Recognition of a gamma-glutamylcyclotransferase AIG2-like domain by a helical minibinder

A site built largely from loops poses a mixed chemical problem: its nonpolar side chains invite burial, while its backbone groups and charges give up water only at a cost. The target here, a gamma-glutamylcyclotransferase AIG2-like domain-containing protein from Cyanobacteriota, presented such a surface to a 92-residue minibinder. All structures, and all verdicts on whether a change helped, harmed or preserved binding, came from computation rather than measurement.

Target sequence: MFKVFVYGTLKPGEVNYQRYCEGRIVKEEQAIAWGRLFLLPMGYPGLTVGTNRIEGYVLHFQDSHLLNQLDQLEGYHPDSPLEDNRYLRQLMPVFRPTGEPLGDALVYVMSVEKIEGYGGVELLNGSWSPVSD

Starting binder: MSEEEKIELFDKGAKALYEILKKAVENGVKKKAVLIAFKAAQHLLVKELAGDDKELIEKLLERLEENEKKMKKEAKRIEKERKKEEGGGEKR

In silico complex, binder last:
């Protein structure tokens, strides 16, 4: 059983959930993580280290093939140099919206250096949604 | 600067941004690009005016969200009118 915390286009109701996750998720639940969330000029978010409350979902699934597809989507290539990865996949503690622990989940994060290189702007409320329908 | 003055300055700045970006949509800039720019610029303004004052940040973010809803609606209307004129303005 895999757990992935999603905070961007993979959230339930968003474009990439529909494209990649629909019909393959065993359980989804609202969750938070602690970090800093940024809006990138491309319109999708980046998450990095920090102490702000970041809103998202934990998606539970069993198929390792889905994880491989998510890695491709997020540009995570563990055998490549760090700078060649768009996002990095790592384990992070996640929590219920009330603050109770949910354990560790896989999260696609972005280095501060890469966020700064894109010109990311912090979303101070820790929440991302698409700018258009 | 008092909290009240910071809120007033945010509203003035957001209104100026709104009008400039509305004109960009009218001139053919894509709605998505304008909405991204508006969101980004308003967040920078919140950070500038409120710093780390969490209570003021929350107040300004509520106003930011209202402004974004207004811009999204207006930009959608303008883009629809532009496409209608382009498709219907064809006896050129």
């Amino acid at each position: 059983m895999f757990k992935v915390f999603v905070y961007g286009t993979l959230k339930p109701g968003e474009v990439n959930y529909q494209r990649y996750c629909e019909g393959r998720i065993v359980k989804e639940e609202q969750a938070i993580a602690w970090g800093r969330l940024f809006l990138l000029p491309m319109g999708y978010p980046g998450l990095t280290v920090g102490t702000n409350r970041i809103e998202g979902y934990v998606l539970h699934f069993q198929d390792s093939h889905l994880l491989n597809q998510l890695d491709q989507l997020e540009g995570y290539h563990p055998d490549s140099p760090l700078e060649d990865n768009r996002y990095l996949r790592q384990l992070m503690p996640v929590f219920r919206p009330t603050g109770e622990p949910l354990g560790d989940a896989l999260v696609y994060v972005m280095s501060v250096e890469k966020i700064e290189g894109y010109g990311g702007v912090e979303l101070l409320n820790g929440s991302w949604s698409p700018v258009s329908d | 600067m008092s909290e009240e003055e910071k809120i007033e300055l945010f509203d003035k700045g957001a209104k100026a941004l709104y009008e400039i970006l509305k004109k960009a949509v009218e001139n053919g800039v894509k709605k998505k690009a304008v909405l991204i720019a508006f969101k980004a610029a308003q967040h920078l303004l919140v950070k500038e005016l409120a710093g780390d004052d969490k209570e003021l940040i929350e107040k300004l973010l509520e106003r930011l969200e209202e402004n974004e809803k207004k811009m999204k609606k207006e930009a959608k209307r303008i883009e629809k009118e532009r496409k209608k004129e382009e498709g219907g303005g064809e006896k050129r």

In the starting model, the binder's second helix laid Leu35, Ile36, Lys39, Ala40, His43, Leu44 and Val46 across a patch formed by target Leu39, Gly43, Val121, Leu123, Leu124 and Val131. Its third helix reached target Leu124, Asn125, Ser132 and Asp133. Each trial was compared with the parent sequence, meaning the best design up to that point.

Trial 1. The H43Q, R77K mutant was classified as affinity-reducing in the prediction. Binder His43 had rested against target Leu123, while binder Arg77 had no steady partner. The variant could not be placed on the target with confidence, so its contacts offered no explanation, and neither change could be blamed alone.

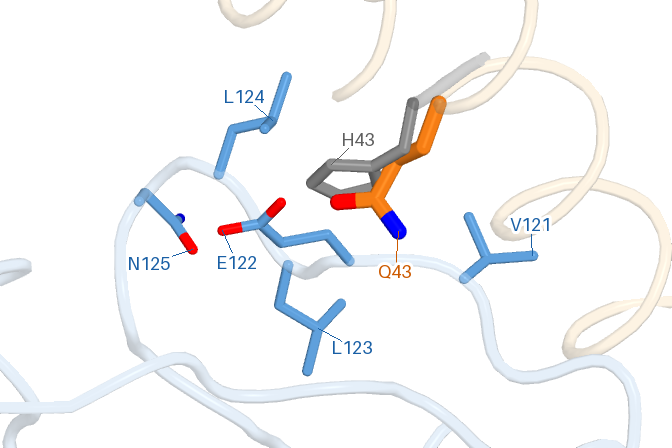
H43Q near target Val121 to Asn125, with the old side chain in gray, the new one in orange and target residues in blue. Dashes in these pictures mark polar contacts in a single prediction; some don't hold up in repeat predictions, and the text doesn't count them.

Trial 2. For I36N, A40M and R77K, the predicted binding outlook was strongly positive. Binder Ile36 had touched target Gly43 and Val131; asparagine instead hydrogen bonded to the backbone of target Leu40 and Pro41. Binder Ala40 had reached only target Val121, whereas the long, flexible methionine also covered target Leu39, Leu40 and Pro41. Binder Lys77 made no steady contact, and binder Val46 and Leu61 slackened their packing on target Leu124. Backbone recognition beside added nonpolar burial plausibly explained the gain, although no change was isolated. All three entered the parent sequence.

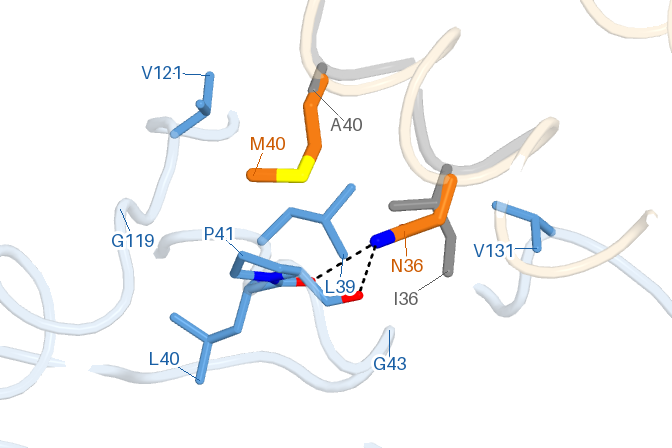
I36N and A40M with target Leu39, Leu40, Pro41, Gly43, Val121 and Val131.

Trial 3. N36E and M40K left the binder's modelled hold on the target far looser, with no reliable bound arrangement. Glutamate lacks the side-chain hydrogen bond donor of binder Asn36, and lysine put a charge where binder Met40 had covered nonpolar groups. Either could have been costly beside target Leu40 and Pro41.

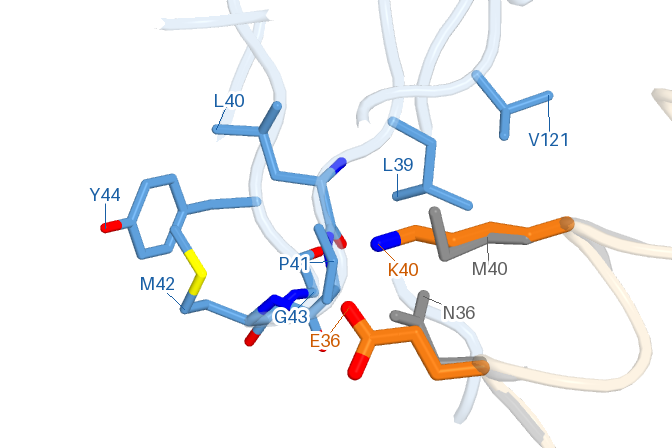
M40K and N36E, laid onto the earlier design's pose, near target Leu39 to Tyr44 and Val121.

Trial 4. Changed by V46T, K47Y and E86K, the binder was expected to bind much less strongly, and its position became uncertain. Binder Lys47 had packed against target Leu124, Val46 had only grazed it, and Glu86 had no steady contact. A polar hydroxyl at 46 or a bulky ring at 47 may have suited that leucine poorly.

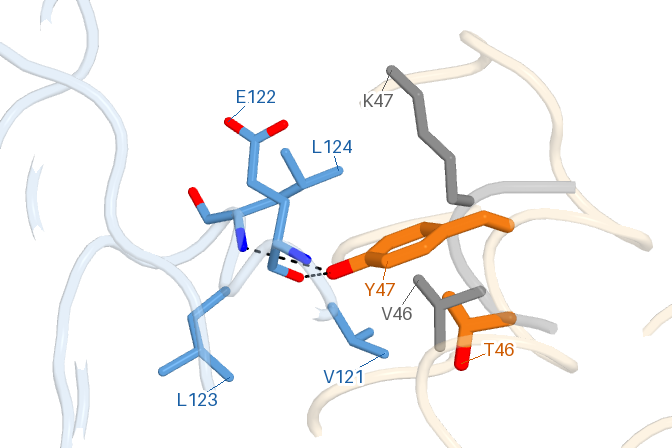
K47Y and V46T beside target Val121, Glu122, Leu123 and Leu124.

Trial 5. With M40L and L61I, predicted affinity was sharply lowered, and no convincing complex emerged. Binder Met40 had spanned target Leu39 to Pro41 and Val121, and binder Leu61 had lain against target Asn125. Both changes preserved nonpolar character but added or moved a branch, which suggested that shape mattered at one or both positions.

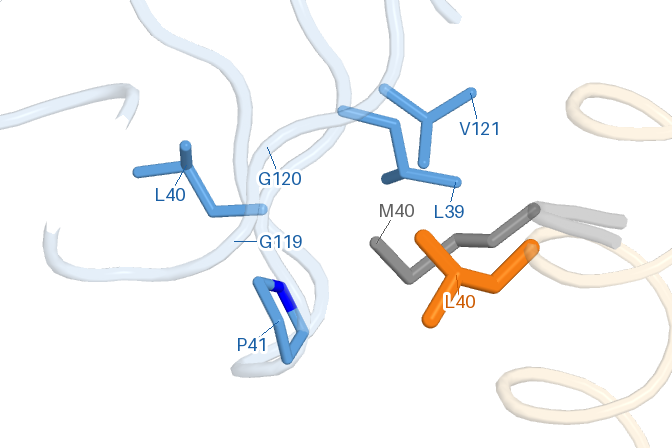
M40L among target Leu39, Leu40, Pro41, Gly119, Gly120 and Val121.

Trial 6. Against the parent sequence, the K32A, L35E, I57R variant lost heavily on predicted affinity. Binder Lys32 had packed against target Ser132; alanine merely brushed it and Val131. Binder Glu35 kept the leucine's contact with target Val131 and added a hydrogen bond to the backbone of target Ser132, while binder Arg57, like the isoleucine, met target Leu124. The new bond perhaps could not repay the lost packing and the placement of charges against nonpolar side chains.

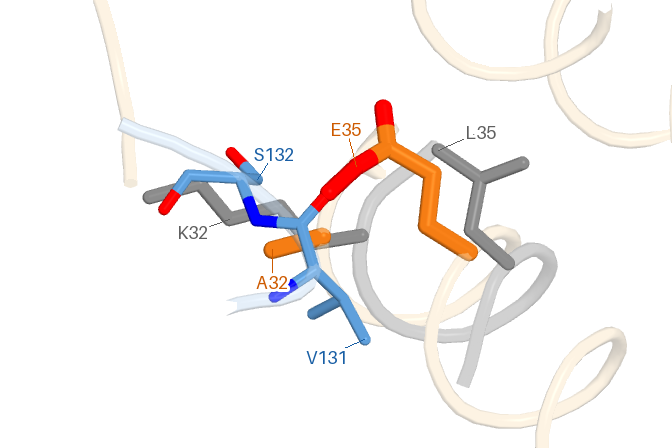
L35E and K32A beside target Val131 and Ser132.

Trial 7. The I57P, L61V, K72Q mutant was computed to be strongly affinity-reducing and had no dependable placement. Binder Ile57 and Leu61 had touched target Leu124 and Asn125, respectively, and binder Lys72 had formed a salt bridge with target Asp133. Proline could have distorted the third helix, valine shortened a contacting side chain, and neutral glutamine could not form the ion pair.

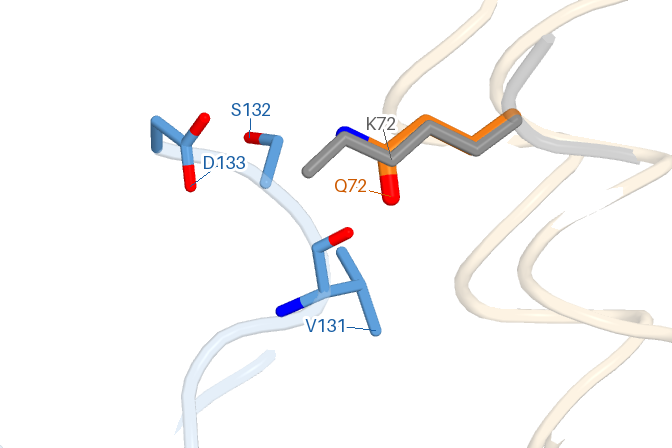
K72Q, laid onto the earlier design's pose, near target Val131, Ser132 and Asp133.

Trial 8. The modelled outlook for K32N, V46F and L61I was strongly negative, and the binding geometry was unresolved. On the binder, the changes shortened the residue touching target Ser132, put a ring at the edge of target Leu124 and reshaped the contact with target Asn125. L61I had now appeared in two large losses, which made it suspect without proving it responsible.

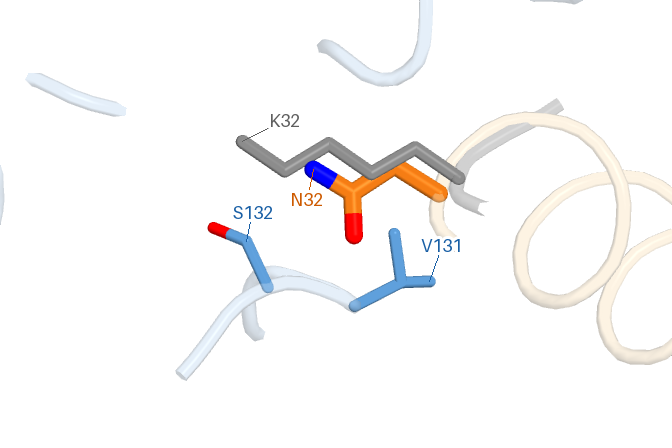
K32N next to target Val131 and Ser132.

Trial 9. L35Q, I57F and L61F loosened the predicted hold greatly, leaving no trustworthy model of the complex. Binder Leu35, which had covered target Val131, became polar. The two phenylalanines replaced aliphatic binder residues facing target Leu124 and Asn125, where neighboring rigid rings may have been too crowded.

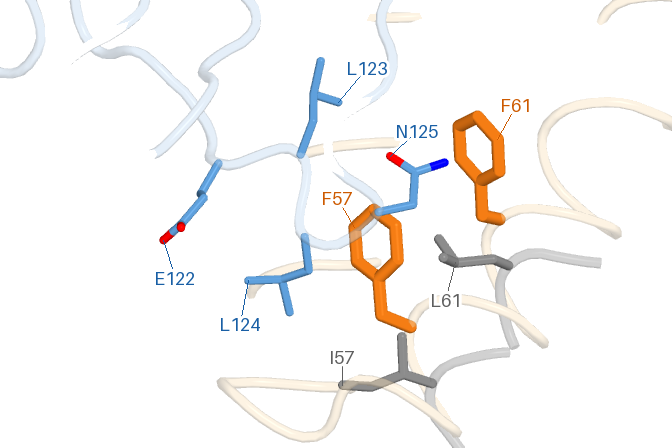
I57F and L61F with target Glu122, Leu123, Leu124 and Asn125.

Trial 10. Carrying K30D, H43Q and L64A, the binder was predicted to bind more strongly. Binder Gln43 retained the histidine's packing on target Leu123 and added a hydrogen bond to the backbone of target Leu124. Binder Val46 and Leu61 regained their packing on that leucine, and binder Asn36 gained contact with target Leu39. Binder positions 30 and 64 made no steady target contact before or after, though they might have acted through the fold. Since H43Q had been part of a loss in trial 1, any benefit from it apparently depended on the surrounding sequence. All three changes were carried forward.

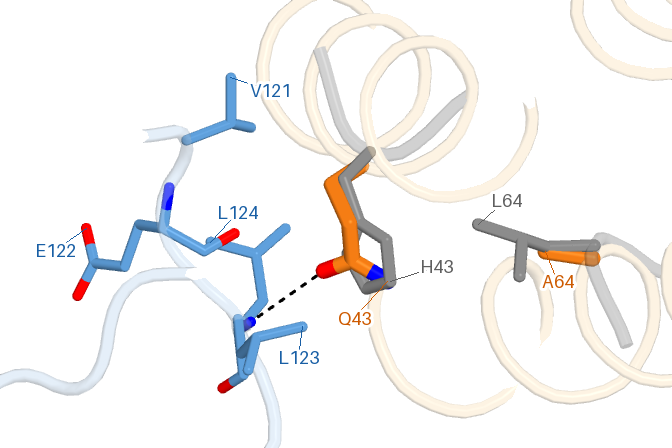
H43Q and L64A, shown with target Val121, Glu122, Leu123 and Leu124.

Trial 11. With N36W and L44F, computed affinity fell steeply, and no bound orientation was well supported. Binder Asn36 had touched target Leu39 and hydrogen bonded to the adjacent backbone, while binder Leu44 had met target Val121. The larger aromatic groups may have overfilled these sites, and tryptophan was unlikely to reproduce the amide's bonding geometry.

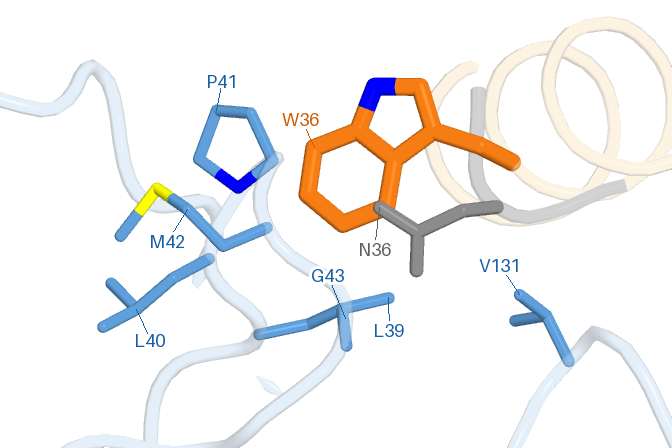
N36W near target Leu39 to Gly43 and Val131.

Trial 12. The K31H, M40Q, K72W variant lost to the parent sequence by a wide predicted margin and could not be positioned reliably. Binder Lys31 had no steady contact to lose. Glutamine roughly matched binder Met40 in length but brought a polar amide to a nonpolar patch, and tryptophan removed the charge with which binder Lys72 had paired with target Asp133. Either might account for the loss.

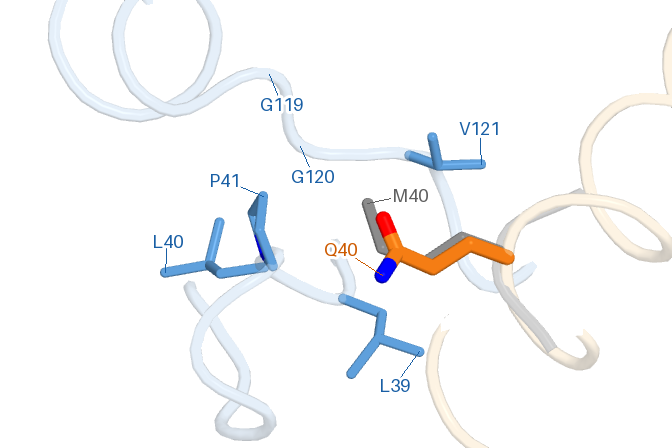
M40Q, laid onto the earlier design's pose, near target Leu39 to Pro41 and Gly119 to Val121.

Trial 13. The L35R, M40F mutant was classed as strongly affinity-reducing by the calculation, which found no credible complex. Arginine put a charge where binder Leu35 had covered target Val131. Phenylalanine kept binder position 40 nonpolar, but its ring may have lacked methionine's ability to bend between target Pro41 and Val121.

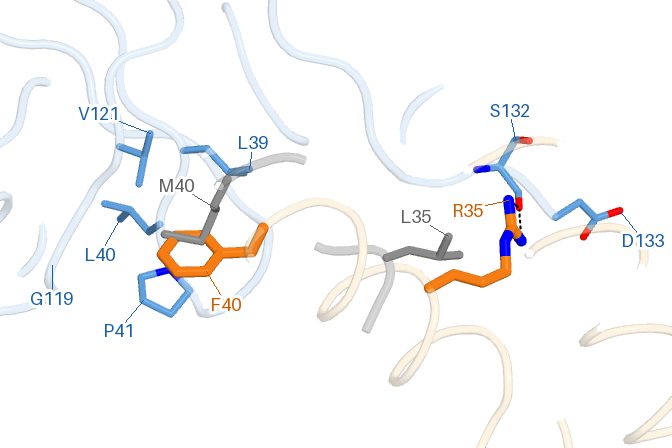
M40F and L35R with target Leu39 to Pro41, Val121, Ser132 and Asp133.

Trial 14. For K39Y, Q43F and K72E, the computed outlook was decidedly negative, with the binder's placement in doubt. Binder Lys39 had lain across target Leu39 and Val131, a space that tyrosine may have fitted poorly. Phenylalanine could not supply the side-chain hydrogen bonding of binder Gln43, and glutamate at binder position 72 would be expected to repel target Asp133.

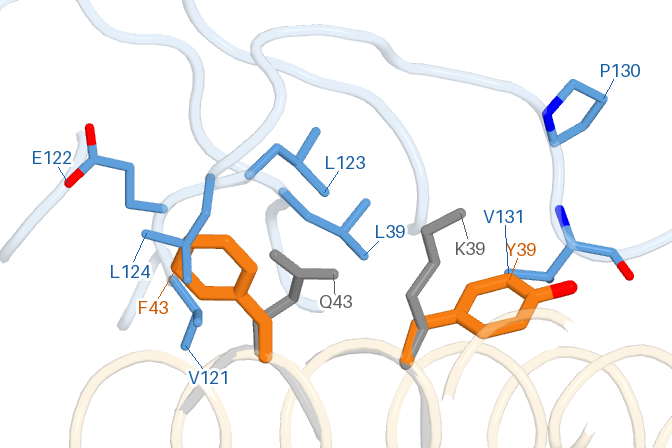
Q43F and K39Y, laid onto the earlier design's pose, near target Leu39, Val121 to Leu124 and Val131.

Trial 15. Q43L, V46E and K47G left the modelled grip far looser. Binder Leu43 packed more widely than glutamine, touching target Leu39, Val121 and Leu123, but lost the hydrogen bond to the backbone of target Leu124. Binder Glu46 and Gly47 no longer held that leucine, and binder Leu61 also released it. Binder Asn36 lost contact with target Leu39, while binder Lys39 gained a hydrogen bond to the backbone of target Ser129. The new contacts apparently did not compensate for uncovering target Leu124, and glycine may also have weakened the helix.

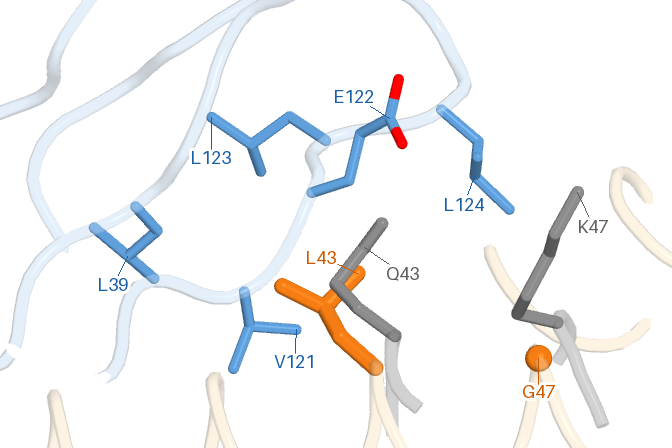
Q43L and K47G with target Leu39 and Val121 to Leu124.

Trial 16. Changed by K32H, M40K and Q43K, the binder was expected to bind far more weakly, and no secure arrangement was found. Histidine altered the binder's contact with target Ser132. The new lysines put like charges one helical turn apart, facing target Val121 and Leu123, where shedding their water would probably have been expensive.

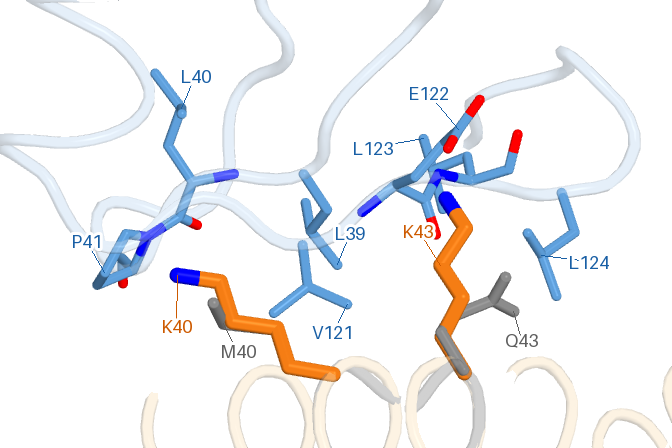
M40K and Q43K, laid onto the earlier design's pose, near target Leu39 to Pro41 and Val121 to Leu124.

Trial 17. With N36I, M40A and K91N, predicted affinity was neither appreciably raised nor lowered. Binder Ile36 exchanged the backbone hydrogen bonds and the contact with target Leu39 for packing on target Pro41, Gly43 and Val131. Binder Ala40 kept only target Val121, and binder position 91 made no steady contact in either form. Two changes from trial 2 were thus reversed at little apparent cost, perhaps because the region around target Leu124 was now better secured. The parent sequence was retained.

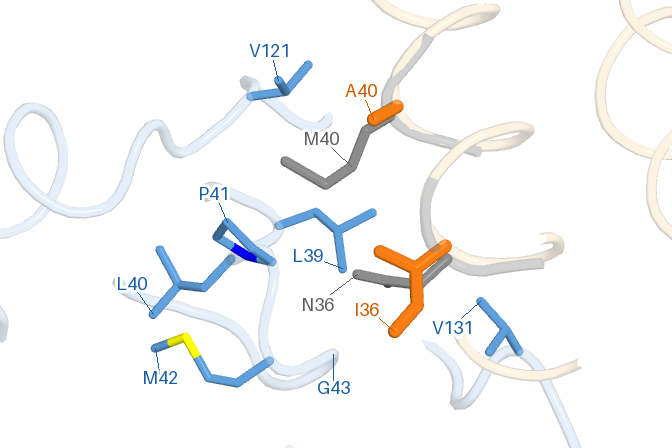
N36I and M40A with target Leu39 to Gly43, Val121 and Val131.

Trial 18. Against the parent sequence, the A33P, V46I variant won on predicted affinity. Binder Ile46, like the valine, packed against target Leu124, and its extra carbon may have improved the fit. Binder position 33 had no steady target contact as either residue, though proline near the start of the second helix could have influenced its shape. The contacts did not settle which change helped, and both were kept.

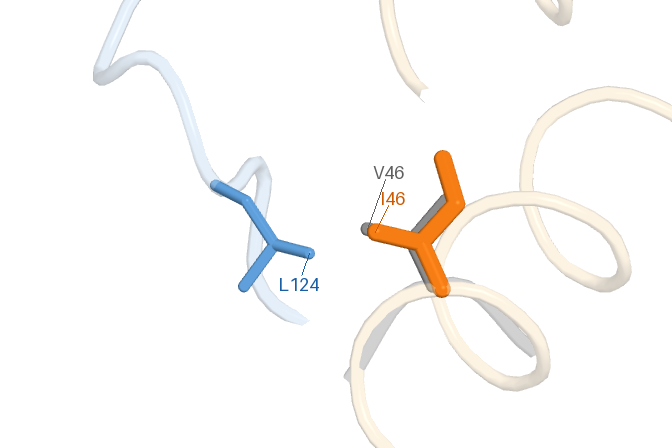
V46I beside target Leu124.

The variant from trial 18 was the best overall. It carried K30D, A33P, I36N, A40M, H43Q, V46I, L64A and R77K, had a confidently modelled interface, and was predicted to bind far better than the starting design.

Final binder: MSEEEKIELFDKGAKALYEILKKAVENGVDKKPVLNAFKMAQQLLIKELAGDDKELIEKLLERAEENEKKMKKEAKKIEKERKKEEGGGEKR

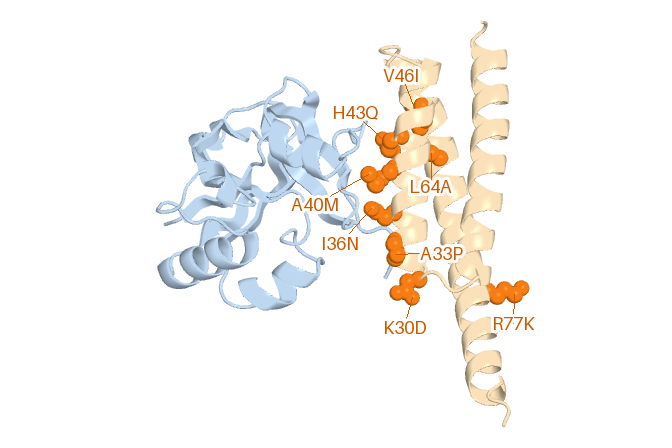
The whole final complex, with the target in pale blue, the binder in pale orange and side chains that differ from the start as orange spheres.

For this target, the predictions favored aliphatic packing supported by neutral hydrogen bonds to the backbone. Target Leu124 was best served by binder Ile46, Lys47, Ile57 and Leu61 around its side chain, with binder Gln43 bonding to its backbone and resting on target Leu123. Binder Leu35 and Lys39 covered target Val131, and binder Leu44 met target Val121. Near target Leu39 to Pro41, the final design used asparagine at binder position 36 and methionine at 40, although isoleucine with alanine did about as well in a later background. At the edge, the predictions favored binder Lys32 against target Ser132 and a positive charge at binder position 72 opposite target Asp133.

The predictions disfavored variants with new aromatic rings in the interface, charges at binder positions 35, 36, 40, 43, 46 or 57, or replacements for binder Leu61 or Lys72. Because every trial combined changes, these were recurring patterns rather than isolated effects. They suggested that an added hydrogen bond or wider packing was not enough when it came at the expense of close nonpolar cover elsewhere on the site.